Changing a nanobody against a MoaD/ThiS family protein, one design at a time

The target is a MoaD/ThiS family protein from Betaproteobacteria, possibly one domain of a longer chain: MTINVRMILQPPLDSLANNSEYEQEIGNNCTVYGALRDICESYPRLREQLFQGEGLSPFIHIFLNGDLIPSERCKDKHLAEQDELCLLTAIRGG
The starting binder is a nanobody, numbered here sequentially along the chain: QVQLQESGGGLVQPGGSLRLSCAASGSDGPIKYVGWYRQAPGKQREPVAISYADGTTQYAEPVKGRFTISRDNAQNKVYLQMNSLKPEDTAVYYCWLTAGGVRRLSWGQGTQVTVSS

Predicted structure:
């Protein structure tokens, strides 16, 4: 079965895709990591910002329904119907 | 649904100071994450300062030691104190935040800061 989730790309990430906001139909076992990989298949420049190899970039904040999700938790955090993922560039560490 | 209004921008000479304010309304819960971003002409919007839910702060390298983010939770306001301003700080400054009971990150409309002699 599938669920619908919404992905929101905050500036400047939205400039690397066609829109700032997407509704996606995904499998009901999809993780945050999986959803991010899926959208990036259509947007190579967005992928370059979100991923370093197969891992998520540490320079992107990922908010799930307003809560910050650490990148190391994204492969085991599952999405639910009508979840909202919000992506925001992070400050590079010193 | 949270509404944000930035203020405090203006024209200032190099070396000067400005204090930006961001007033939040429409939230039933406390402010959780808050930050300031800026966008200079012809450039991409970039992070400047972030205050995390646990109270820690982080600053972009070009502004470390010069800028300070702070909050007044009783008044639902967020501030950015900008000292020792430089021409390269010229930009539109945007605040953003998340709050309890609100699923989306909210942005203000921006306030212009111009540093010029």
């Amino acid at each position: 079965m599938t669920i619908n989730v919404r992905m929101i790309l905050q500036p400047p990430l939205d400039s690397l895709a066609n829109n700032s906001e997407y509704e996606q139909e995904i499998g009901n076992n999809c993780t945050v990591y999986g959803a991010l990989r899926d959208i990036c298949e259509s947007y190579p420049r967005l992928r370059e910002q979100l991923f370093q190899g197969e891992g998520l970039s540490p320079f992107i904040h990922i908010f799930l329904n307003g809560d910050l999700i650490p990148s190391e938790r994204c492969k085991d955090k599952h999405l639910a119907e009508q979840d909202e993922l919000c992506l925001l560039t992070a400050i590079r560490g010193g | 649904q949270v509404q944000l209004q930035e203020s405090g921008g203006g024209l200032v000479q190099p070396g000067g100071s400005l204090r930006l304010s961001c007033a939040a309304s429409g939230s039933d819960g406390p402010i959780k994450y808050v930050g300031w971003y800026r966008q200079a002409p012809g450039k991409q919007r970039e992070p400047v300062a972030i205050s995390y839910a646990d109270g820690t702060t982080q600053y972009a390298e070009p502004v470390k030691g010069r800028f300070t983010i702070s909050r007044d939770n009783a008044q639902n306001k967020v501030y950015l104190q900008m000292n020792s301003l430089k021409p390269e700080d010229t930009a539109v400054y945007y605040c953003w935040l998340t709050a309890g009971g609100v699923r989306r990150l909210s942005w203000g409309q921006g306030t212009q800061v111009t540093v010029s002699s």

MoaD and ThiS proteins are small sulfur carriers with a ubiquitin-like fold. The site combines a greasy patch on the target's strands (Phe63, Cys86, Leu88) with loops on either side: Gln10 to Pro12, Asn65 to Leu68, Gln82 and Asp83, and the C-terminal stretch around Ile91. Charge sits at its edge, with Glu21 and Glu84 acidic and Arg6 basic.

In the starting design, the binder's CDR1 offers Lys32, in a salt bridge with target Asp67, and Tyr33, which lies against Phe63 and Leu68. CDR2 places Ile50 and Gln58 at Ile91, and Tyr52 against His61 and Leu68. In CDR3, Trp96, Thr98 and Leu105 all meet Phe63, Arg103 hydrogen-bonds around Asn65, Gly66 and Gln82, and Arg104 forms salt bridges with Glu21 and Glu84. The framework helps too, with Tyr37 and Trp107 on Leu88.

Structures and outcomes alike are computed, not measured, so every effect on binding described here is a prediction. Each design alters the working design, and its changes are kept only if predicted affinity rises.

The first design puts lysine in place of Tyr33 and glutamine in place of Arg103. Tyr33 covers Phe63 and Leu68; Arg103 hydrogen-bonds to Asn65, to Gly66 through its backbone, and to the backbone of Gln82. Predicted affinity falls sharply, and the starting design stays the working design. The model no longer places the binder with confidence, so there are no new contacts to read. A charged chain in place of an aromatic one beside Phe63 and Leu68 is a likely contributor, though the two changes cannot be separated.

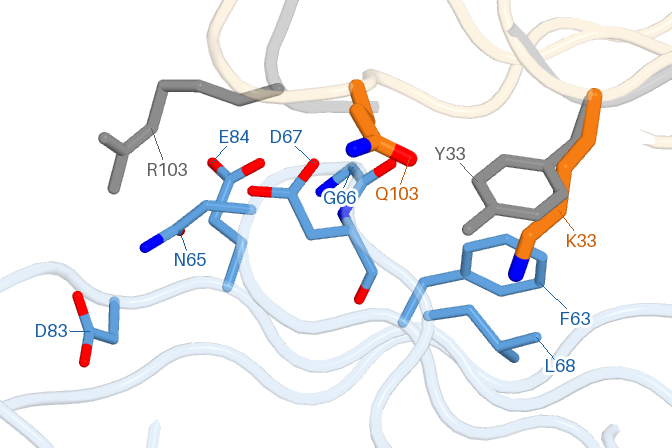
Lysine in place of Tyr33 and glutamine in place of Arg103, laid onto the earlier design's pose, with old side chains gray, new ones orange and target residues including Phe63, Asn65, Gly66 and Leu68 blue. Each close-up shows one of several predicted models, with close polar atoms joined by dashes; the text goes by what most predictions agree on, which may be fewer bonds.

The next design makes a single change, alanine in place of Tyr33, the CDR1 residue resting on Phe63 and Leu68. Predicted affinity again falls sharply, and the change is dropped. Here too the model finds no pose it can trust. With nothing else altered, the loss traces to this position, probably because alanine is too small to cover the greasy surface that tyrosine fills.

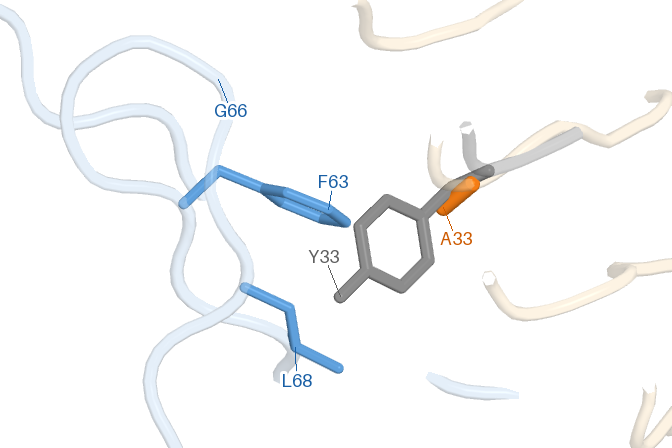
Alanine in place of Tyr33, with target residues Phe63, Gly66 and Leu68.

Now CDR3 takes serine in place of Gly100, which has no steady contact with the target, and proline in place of Arg103, with its hydrogen bonds around Asn65, Gly66 and Gln82. Predicted affinity barely moves, so the working design is unchanged. Ser100 still makes no steady contact, while Pro103 gives up the arginine's hydrogen bonds and rests on Glu84 instead. The contacts alone do not explain why so visible a loss costs so little.

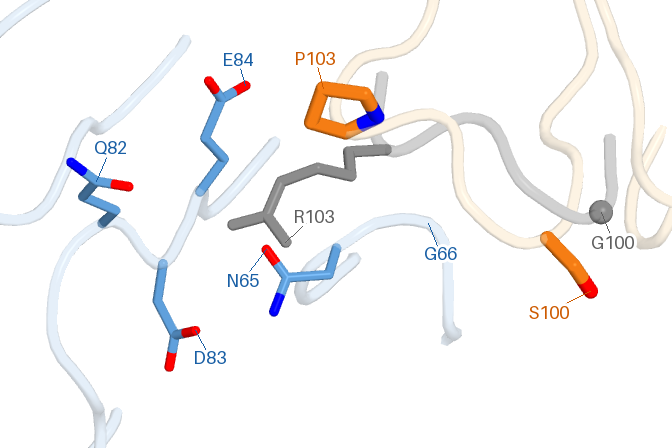
Serine in place of Gly100 and proline in place of Arg103, with target residues Asn65, Gly66, Gln82, Asp83 and Glu84.

Three changes come together next: valine in place of Ile50, isoleucine in place of Gln58 and arginine in place of Leu105. Ile50 and Gln58 both meet Ile91, Gln58 also hydrogen-bonding to its backbone, and Leu105 sits against Phe63 and Cys86. The result is a steep fall in predicted affinity, and none of the three is kept. The binder has no confidently modelled pose. Placing a charged arginine in the greasy pocket by Phe63 is a plausible cause, but the CDR2 changes may share the blame.

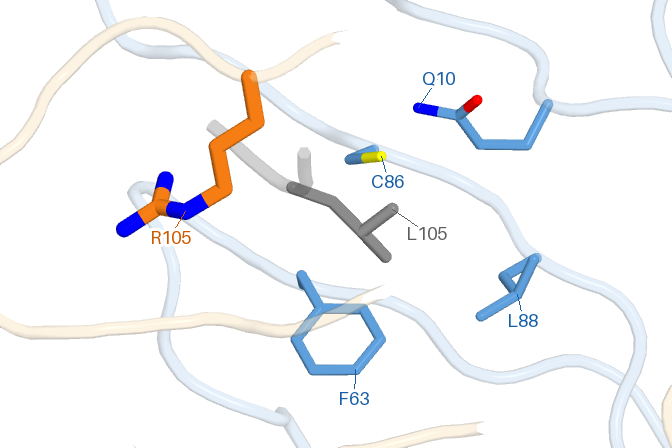
Arginine in place of Leu105, laid onto the earlier design's pose, with target residues Gln10, Phe63, Cys86 and Leu88.

Leucine in place of Val102 follows, in the middle of CDR3, where the valine only grazes Asn65 and Gly66. Predicted affinity stays level, and the change is not carried forward. Leu102 grazes the same two residues, which fits a swap between similar greasy side chains at the margin of the interface.

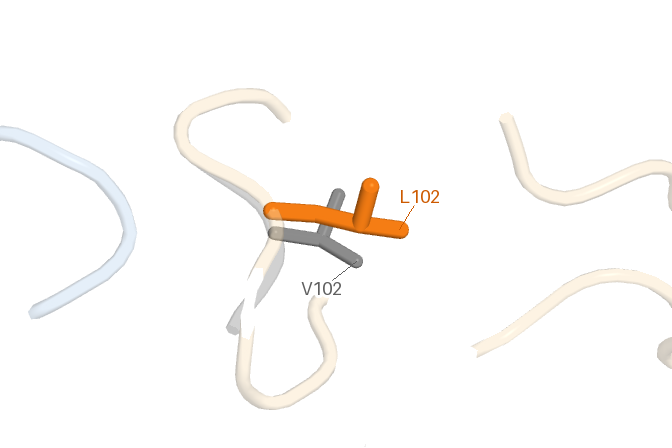
Leucine in place of Val102, with no target residue close enough to be drawn.

Serine in place of Thr98 is a small trim in CDR3, removing one methyl group from a residue that leans on Phe63. Predicted affinity rises, and this becomes the working design. Ser98 turns to Gly66, touching it and hydrogen-bonding to its backbone, while Arg104 and Leu105 each give up a contact, with Glu84 and Cys86 respectively. The smaller side chain may simply fit more closely against the glycine.

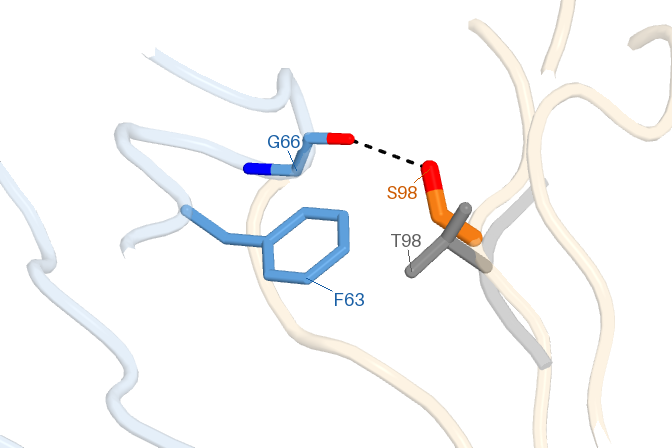
Serine in place of Thr98, with target residues Phe63 and Gly66.

The design after that carries threonine in place of Ile50, which now only brushes His61 and Ile91, and threonine in place of Arg103, which still touches Asn65 and hydrogen-bonds to Gly66 and Gln82. Predicted affinity is essentially unchanged, and the working design stands. Thr50 brushes Ile91 alone; Thr103 bonds to Glu84 through its backbone and touches Cys86. Tyr52 gains a hydrogen bond to His61, but Arg104 loses its salt bridge with Glu21. Gains and losses may offset each other.

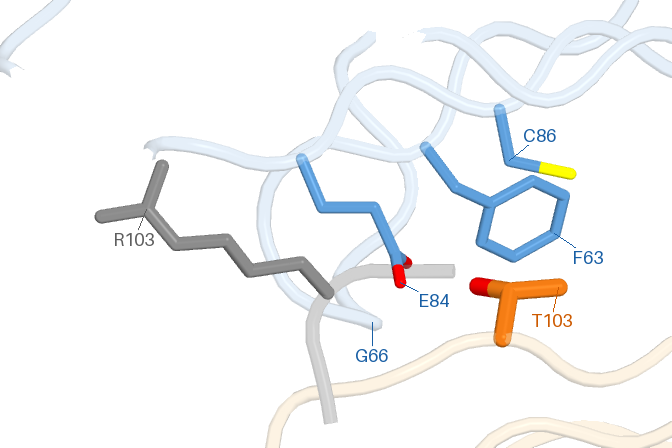
Threonine in place of Arg103, with the old binder laid onto the new pose and target residues Phe63, Gly66, Glu84 and Cys86.

Isoleucine in place of Val102 is then paired with proline in place of Leu105. Val102 grazes Asn65 and Gly66, and Leu105 rests on Phe63. Predicted affinity rises, and both changes enter the working design. Ile102 touches no more than valine did, while Pro105 moves onto Gly66. Tyr33 now reaches His61 and Leu88 as well as Phe63, though it leaves Leu68, and Ser98 loses its hydrogen bond. The broader tyrosine contact may help, but the gain belongs to the pair.

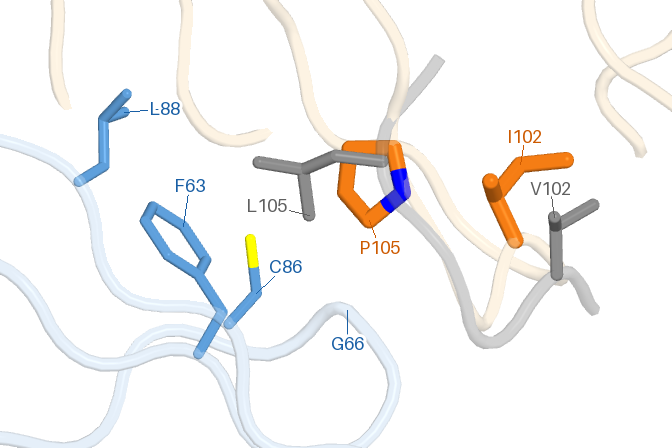
Isoleucine in place of Val102 and proline in place of Leu105, with target residues Phe63, Gly66, Cys86 and Leu88.

Aromatic positions change next: valine in place of Tyr33, glutamate in place of Tyr52 and tyrosine in place of Trp96. Tyr33 covers His61, Phe63 and Leu88; Tyr52 hydrogen-bonds to His61 and lies on it and Leu68; Trp96 sits on Phe63 and Leu88. Predicted affinity falls sharply, and all three are set aside. Val33 keeps only Phe63, Glu52 keeps its hydrogen bond but not its packing, and Tyr96 keeps both of its partners. Lost aromatic surface at positions 33 and 52 is the likeliest reason, without a way to divide it.

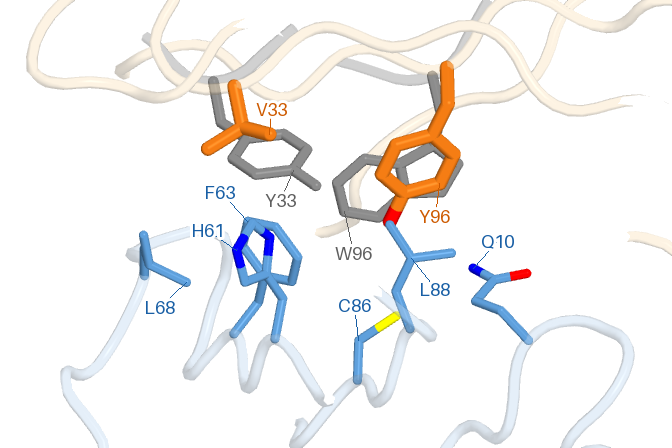
Valine in place of Tyr33 and tyrosine in place of Trp96, with target residues Gln10, His61, Phe63, Leu68, Cys86 and Leu88.

Glutamate in place of Gln58, valine in place of Ile102 and serine in place of Arg104 make up the following design. Gln58 touches Ile91, Ile102 grazes Asn65 and Gly66, and Arg104 forms salt bridges with Glu21 and Glu84 despite sitting close to the like-charged Arg6. Predicted affinity holds about even, and nothing is kept. Glu58 still touches Ile91, and Ser104 bonds to Glu84 through its backbone and meets Cys86. Losing the salt bridges might be expected to hurt; relief from Arg6 and the new contacts may compensate.

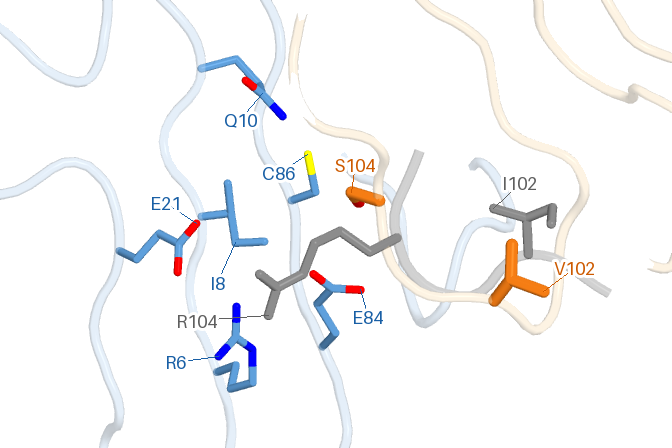
Valine in place of Ile102 and serine in place of Arg104, with target residues Arg6, Ile8, Gln10, Glu21, Glu84 and Cys86.

Tyrosine in place of Gln58 tests a larger side chain at the CDR2 position beside Ile91. Predicted affinity does not shift appreciably, so glutamine remains. Tyr58 spreads from Ile91 to Gly93 and Gly94, and Ile50 picks up Ala90. The added contact at the target's tail seems to be worth little, perhaps because glycines offer no side chain to grip.

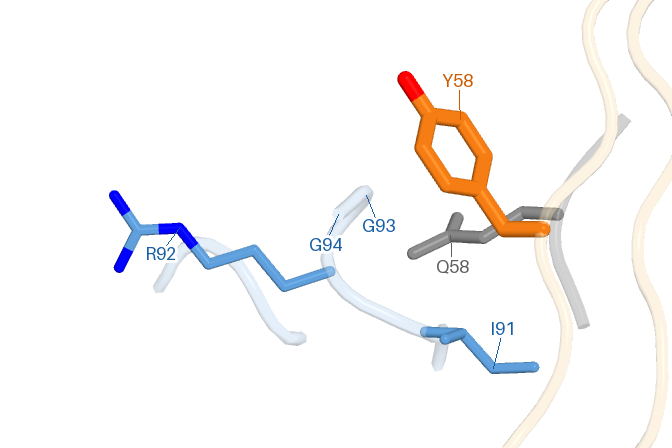
Tyrosine in place of Gln58, with target residues Ile91, Arg92, Gly93 and Gly94.

Leucine in place of Ile50 is another lone CDR2 change, at a residue that sits on Ile91. Predicted affinity stays about where it was, and isoleucine is retained. Leu50 holds Ile91 and adds Ala90, a modest difference in keeping with two greasy side chains of equal size.

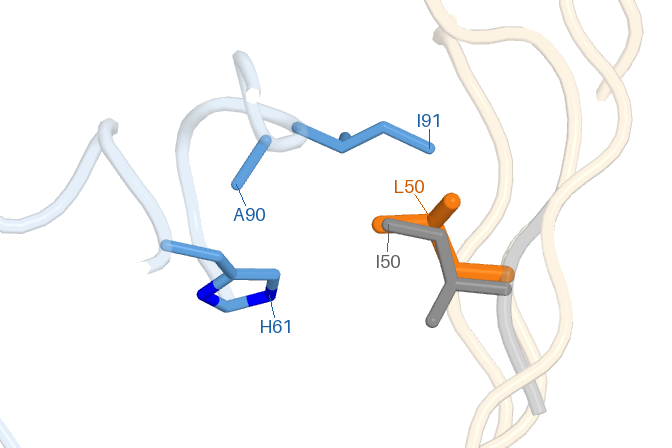
Leucine in place of Ile50, with target residues His61, Ala90 and Ile91.

Serine in place of Arg103 removes the long, charged side chain that touches and hydrogen-bonds to Asn65 and reaches the backbone of Gln82, and that also pairs with Gly66 through its backbone. Predicted affinity falls, plainly though not drastically, and arginine stays. Ser103 merely grazes Glu84; Arg104 loses its salt bridge with Glu84, and Pro105 leaves Gly66. Serine is probably too short to replace the arginine's reach.

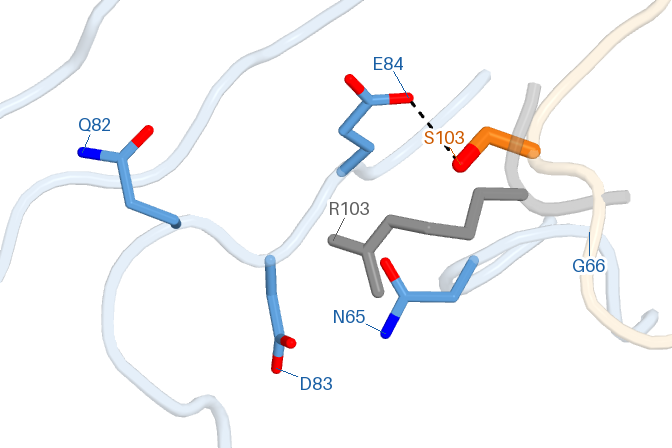
Serine in place of Arg103, with target residues Asn65, Gly66, Gln82, Asp83 and Glu84.

Aspartate in place of Ser98 adds a negative charge where the serine lightly touches Phe63 and Gly66. Predicted affinity drops steeply, and serine is kept. Asp98 does rest on Gly66, but Pro105 loses its own contact there. The likely trouble is the charge, which is poorly suited to Phe63 and close to the target's acidic Asp67.

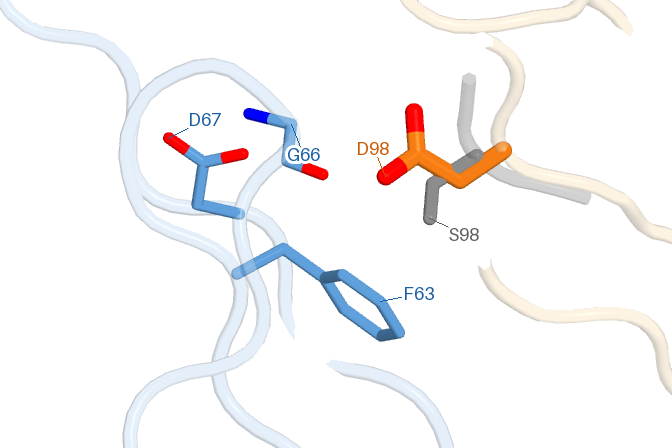
Aspartate in place of Ser98, with target residues Phe63, Gly66 and Asp67.

Phenylalanine in place of Tyr33, leucine in place of Trp96 and phenylalanine in place of Arg103 arrive as a group. Tyr33 covers His61, Phe63 and Leu88, Trp96 sits on Phe63 and Leu88, and Arg103 holds its hydrogen bonds around Asn65, Gly66 and Gln82. Predicted affinity falls a long way, and the working design is untouched. Phe33 keeps all the tyrosine's contacts, but Leu96 loses Phe63 and Phe103 only grazes Asn65 and Gly66. The losses at 96 and 103 are the more visible suspects, though the group cannot be untangled.

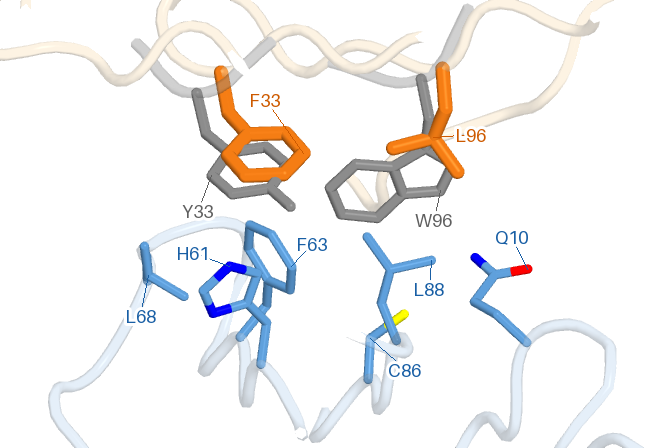
Phenylalanine in place of Tyr33 and leucine in place of Trp96, with target residues Gln10, His61, Phe63, Leu68, Cys86 and Leu88.

Isoleucine in place of Pro30 in CDR1, serine in place of Thr56 in CDR2 and methionine in place of Ala99 in CDR3 all fall at positions with no steady contact with the target. Predicted affinity rises, and all three join the working design. The new residues still make no steady contact. Around them, Tyr33 gains a hydrogen bond to His61 and regains Leu68, while Tyr52 gives up its own bond to His61. Any benefit is presumably indirect, and the contacts do not show which change brings it.

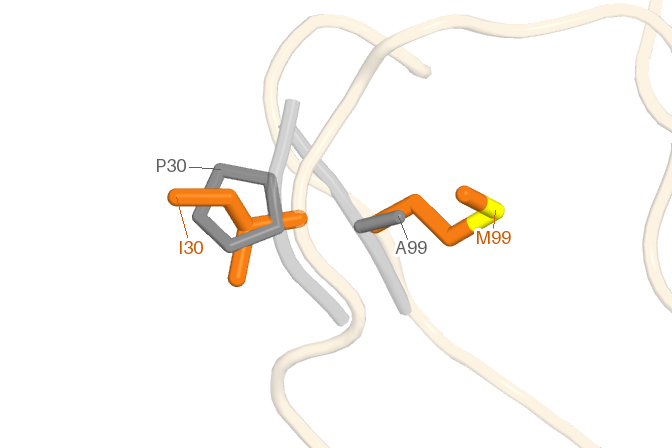
Isoleucine in place of Pro30 and methionine in place of Ala99, with no target residue close enough to be drawn.

Glutamine in place of Tyr33 is made alone, at a residue that now hydrogen-bonds to His61 and covers His61, Phe63, Leu68 and Leu88. Predicted affinity falls sharply, and tyrosine stays. Gln33 keeps only Leu68. Tyr52 recovers a hydrogen bond to His61, but that does not make up the difference; a polar, non-aromatic chain probably cannot cover this greasy patch.

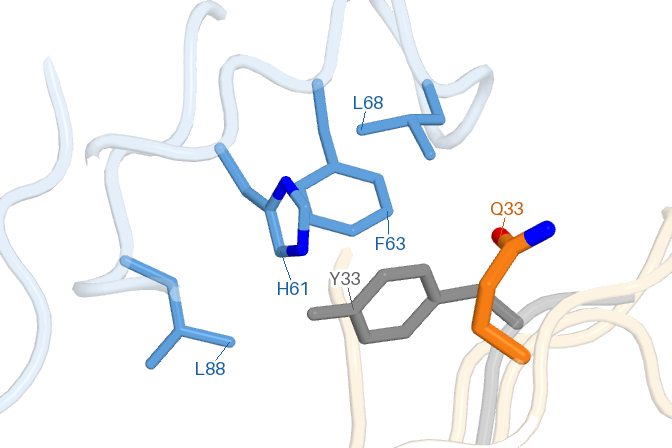
Glutamine in place of Tyr33, with target residues His61, Phe63, Leu68 and Leu88.

Valine in place of Tyr59, which only brushes Ile91, is joined by tryptophan in place of Arg104, the residue bridging Glu21 and Glu84 near Arg6. Predicted affinity falls far, and neither change is kept. Val59 brushes Ile91 as before. Trp104 spreads over Ile8, Phe63, Gly66 and Cys86 but forfeits both salt bridges, and Tyr33 loses His61 and Leu68. Tryptophan's bulk may disturb its neighbors, though the pairing leaves some doubt.

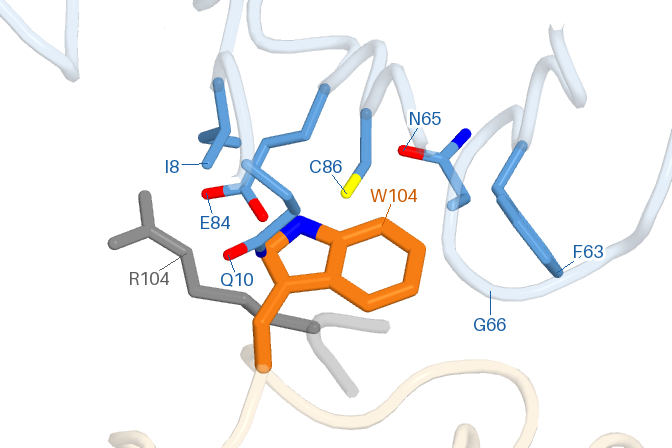
Tryptophan in place of Arg104, with target residues Ile8, Gln10, Phe63, Asn65, Gly66, Glu84 and Cys86.

That was the last design, and the best overall is the one carrying isoleucine at 30, serine at 56 and 98, methionine at 99, isoleucine at 102 and proline at 105: QVQLQESGGGLVQPGGSLRLSCAASGSDGIIKYVGWYRQAPGKQREPVAISYADGSTQYAEPVKGRFTISRDNAQNKVYLQMNSLKPEDTAVYYCWLSMGGIRRPSWGQGTQVTVSS

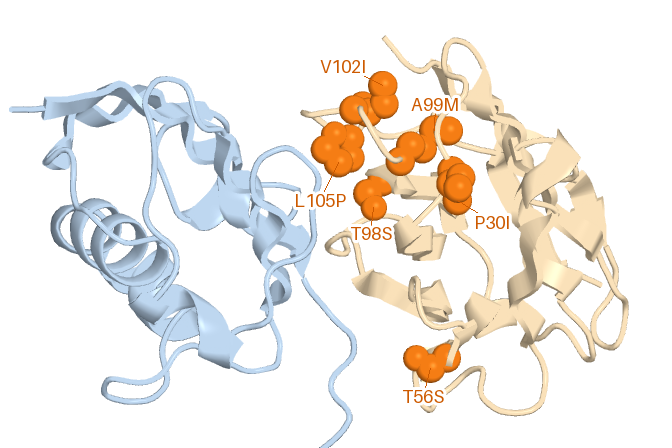
The whole final complex, with the target pale blue, the binder pale orange and the side chains that differ from the start shown as orange spheres.

Its predicted affinity is far higher than the starting design's, and its interface is modelled with confidence. Whether it binds in reality is unknown.

What the predictions favor is, first, a broad aromatic residue over the target's Phe63, Leu68 and Leu88. Tyrosine at binder position 33 fills that role, and alanine and glutamine, each tried alone, both cost dearly. Trp96 shares the patch, but its replacements always came with others, so its own weight is unproven.

Near Gly66, a small, uncharged side chain at position 98 is favored: serine improves on threonine, and aspartate is best avoided. Proline at 105 belongs to a successful pair, and arginine there to a failed group, which hints against charge without proving it.

Arginine at 103 suits Asn65 and the backbone of Gln82, and serine weakens the later working design. Yet proline and threonine, each alongside another change, made little difference in earlier designs, so its value seems to depend on its surroundings. At 104, arginine can pair with Glu21 and Glu84, but serine was tolerated in company, while tryptophan appeared only in a failed pair. Bulk there looks riskier than losing the charge.

Around Ile91, the binder has more freedom. Isoleucine or leucine serves at 50, and glutamine or tyrosine at 58. Lys32 opposite Asp67, and the framework contacts to the target's Gln10, Pro11, Pro12 and Leu88, persist in the final model but were never varied, so their importance is only suggested. Finally, positions that miss the target can still matter, as the joint change at 30, 56 and 99 implies, though which of them helps remains open.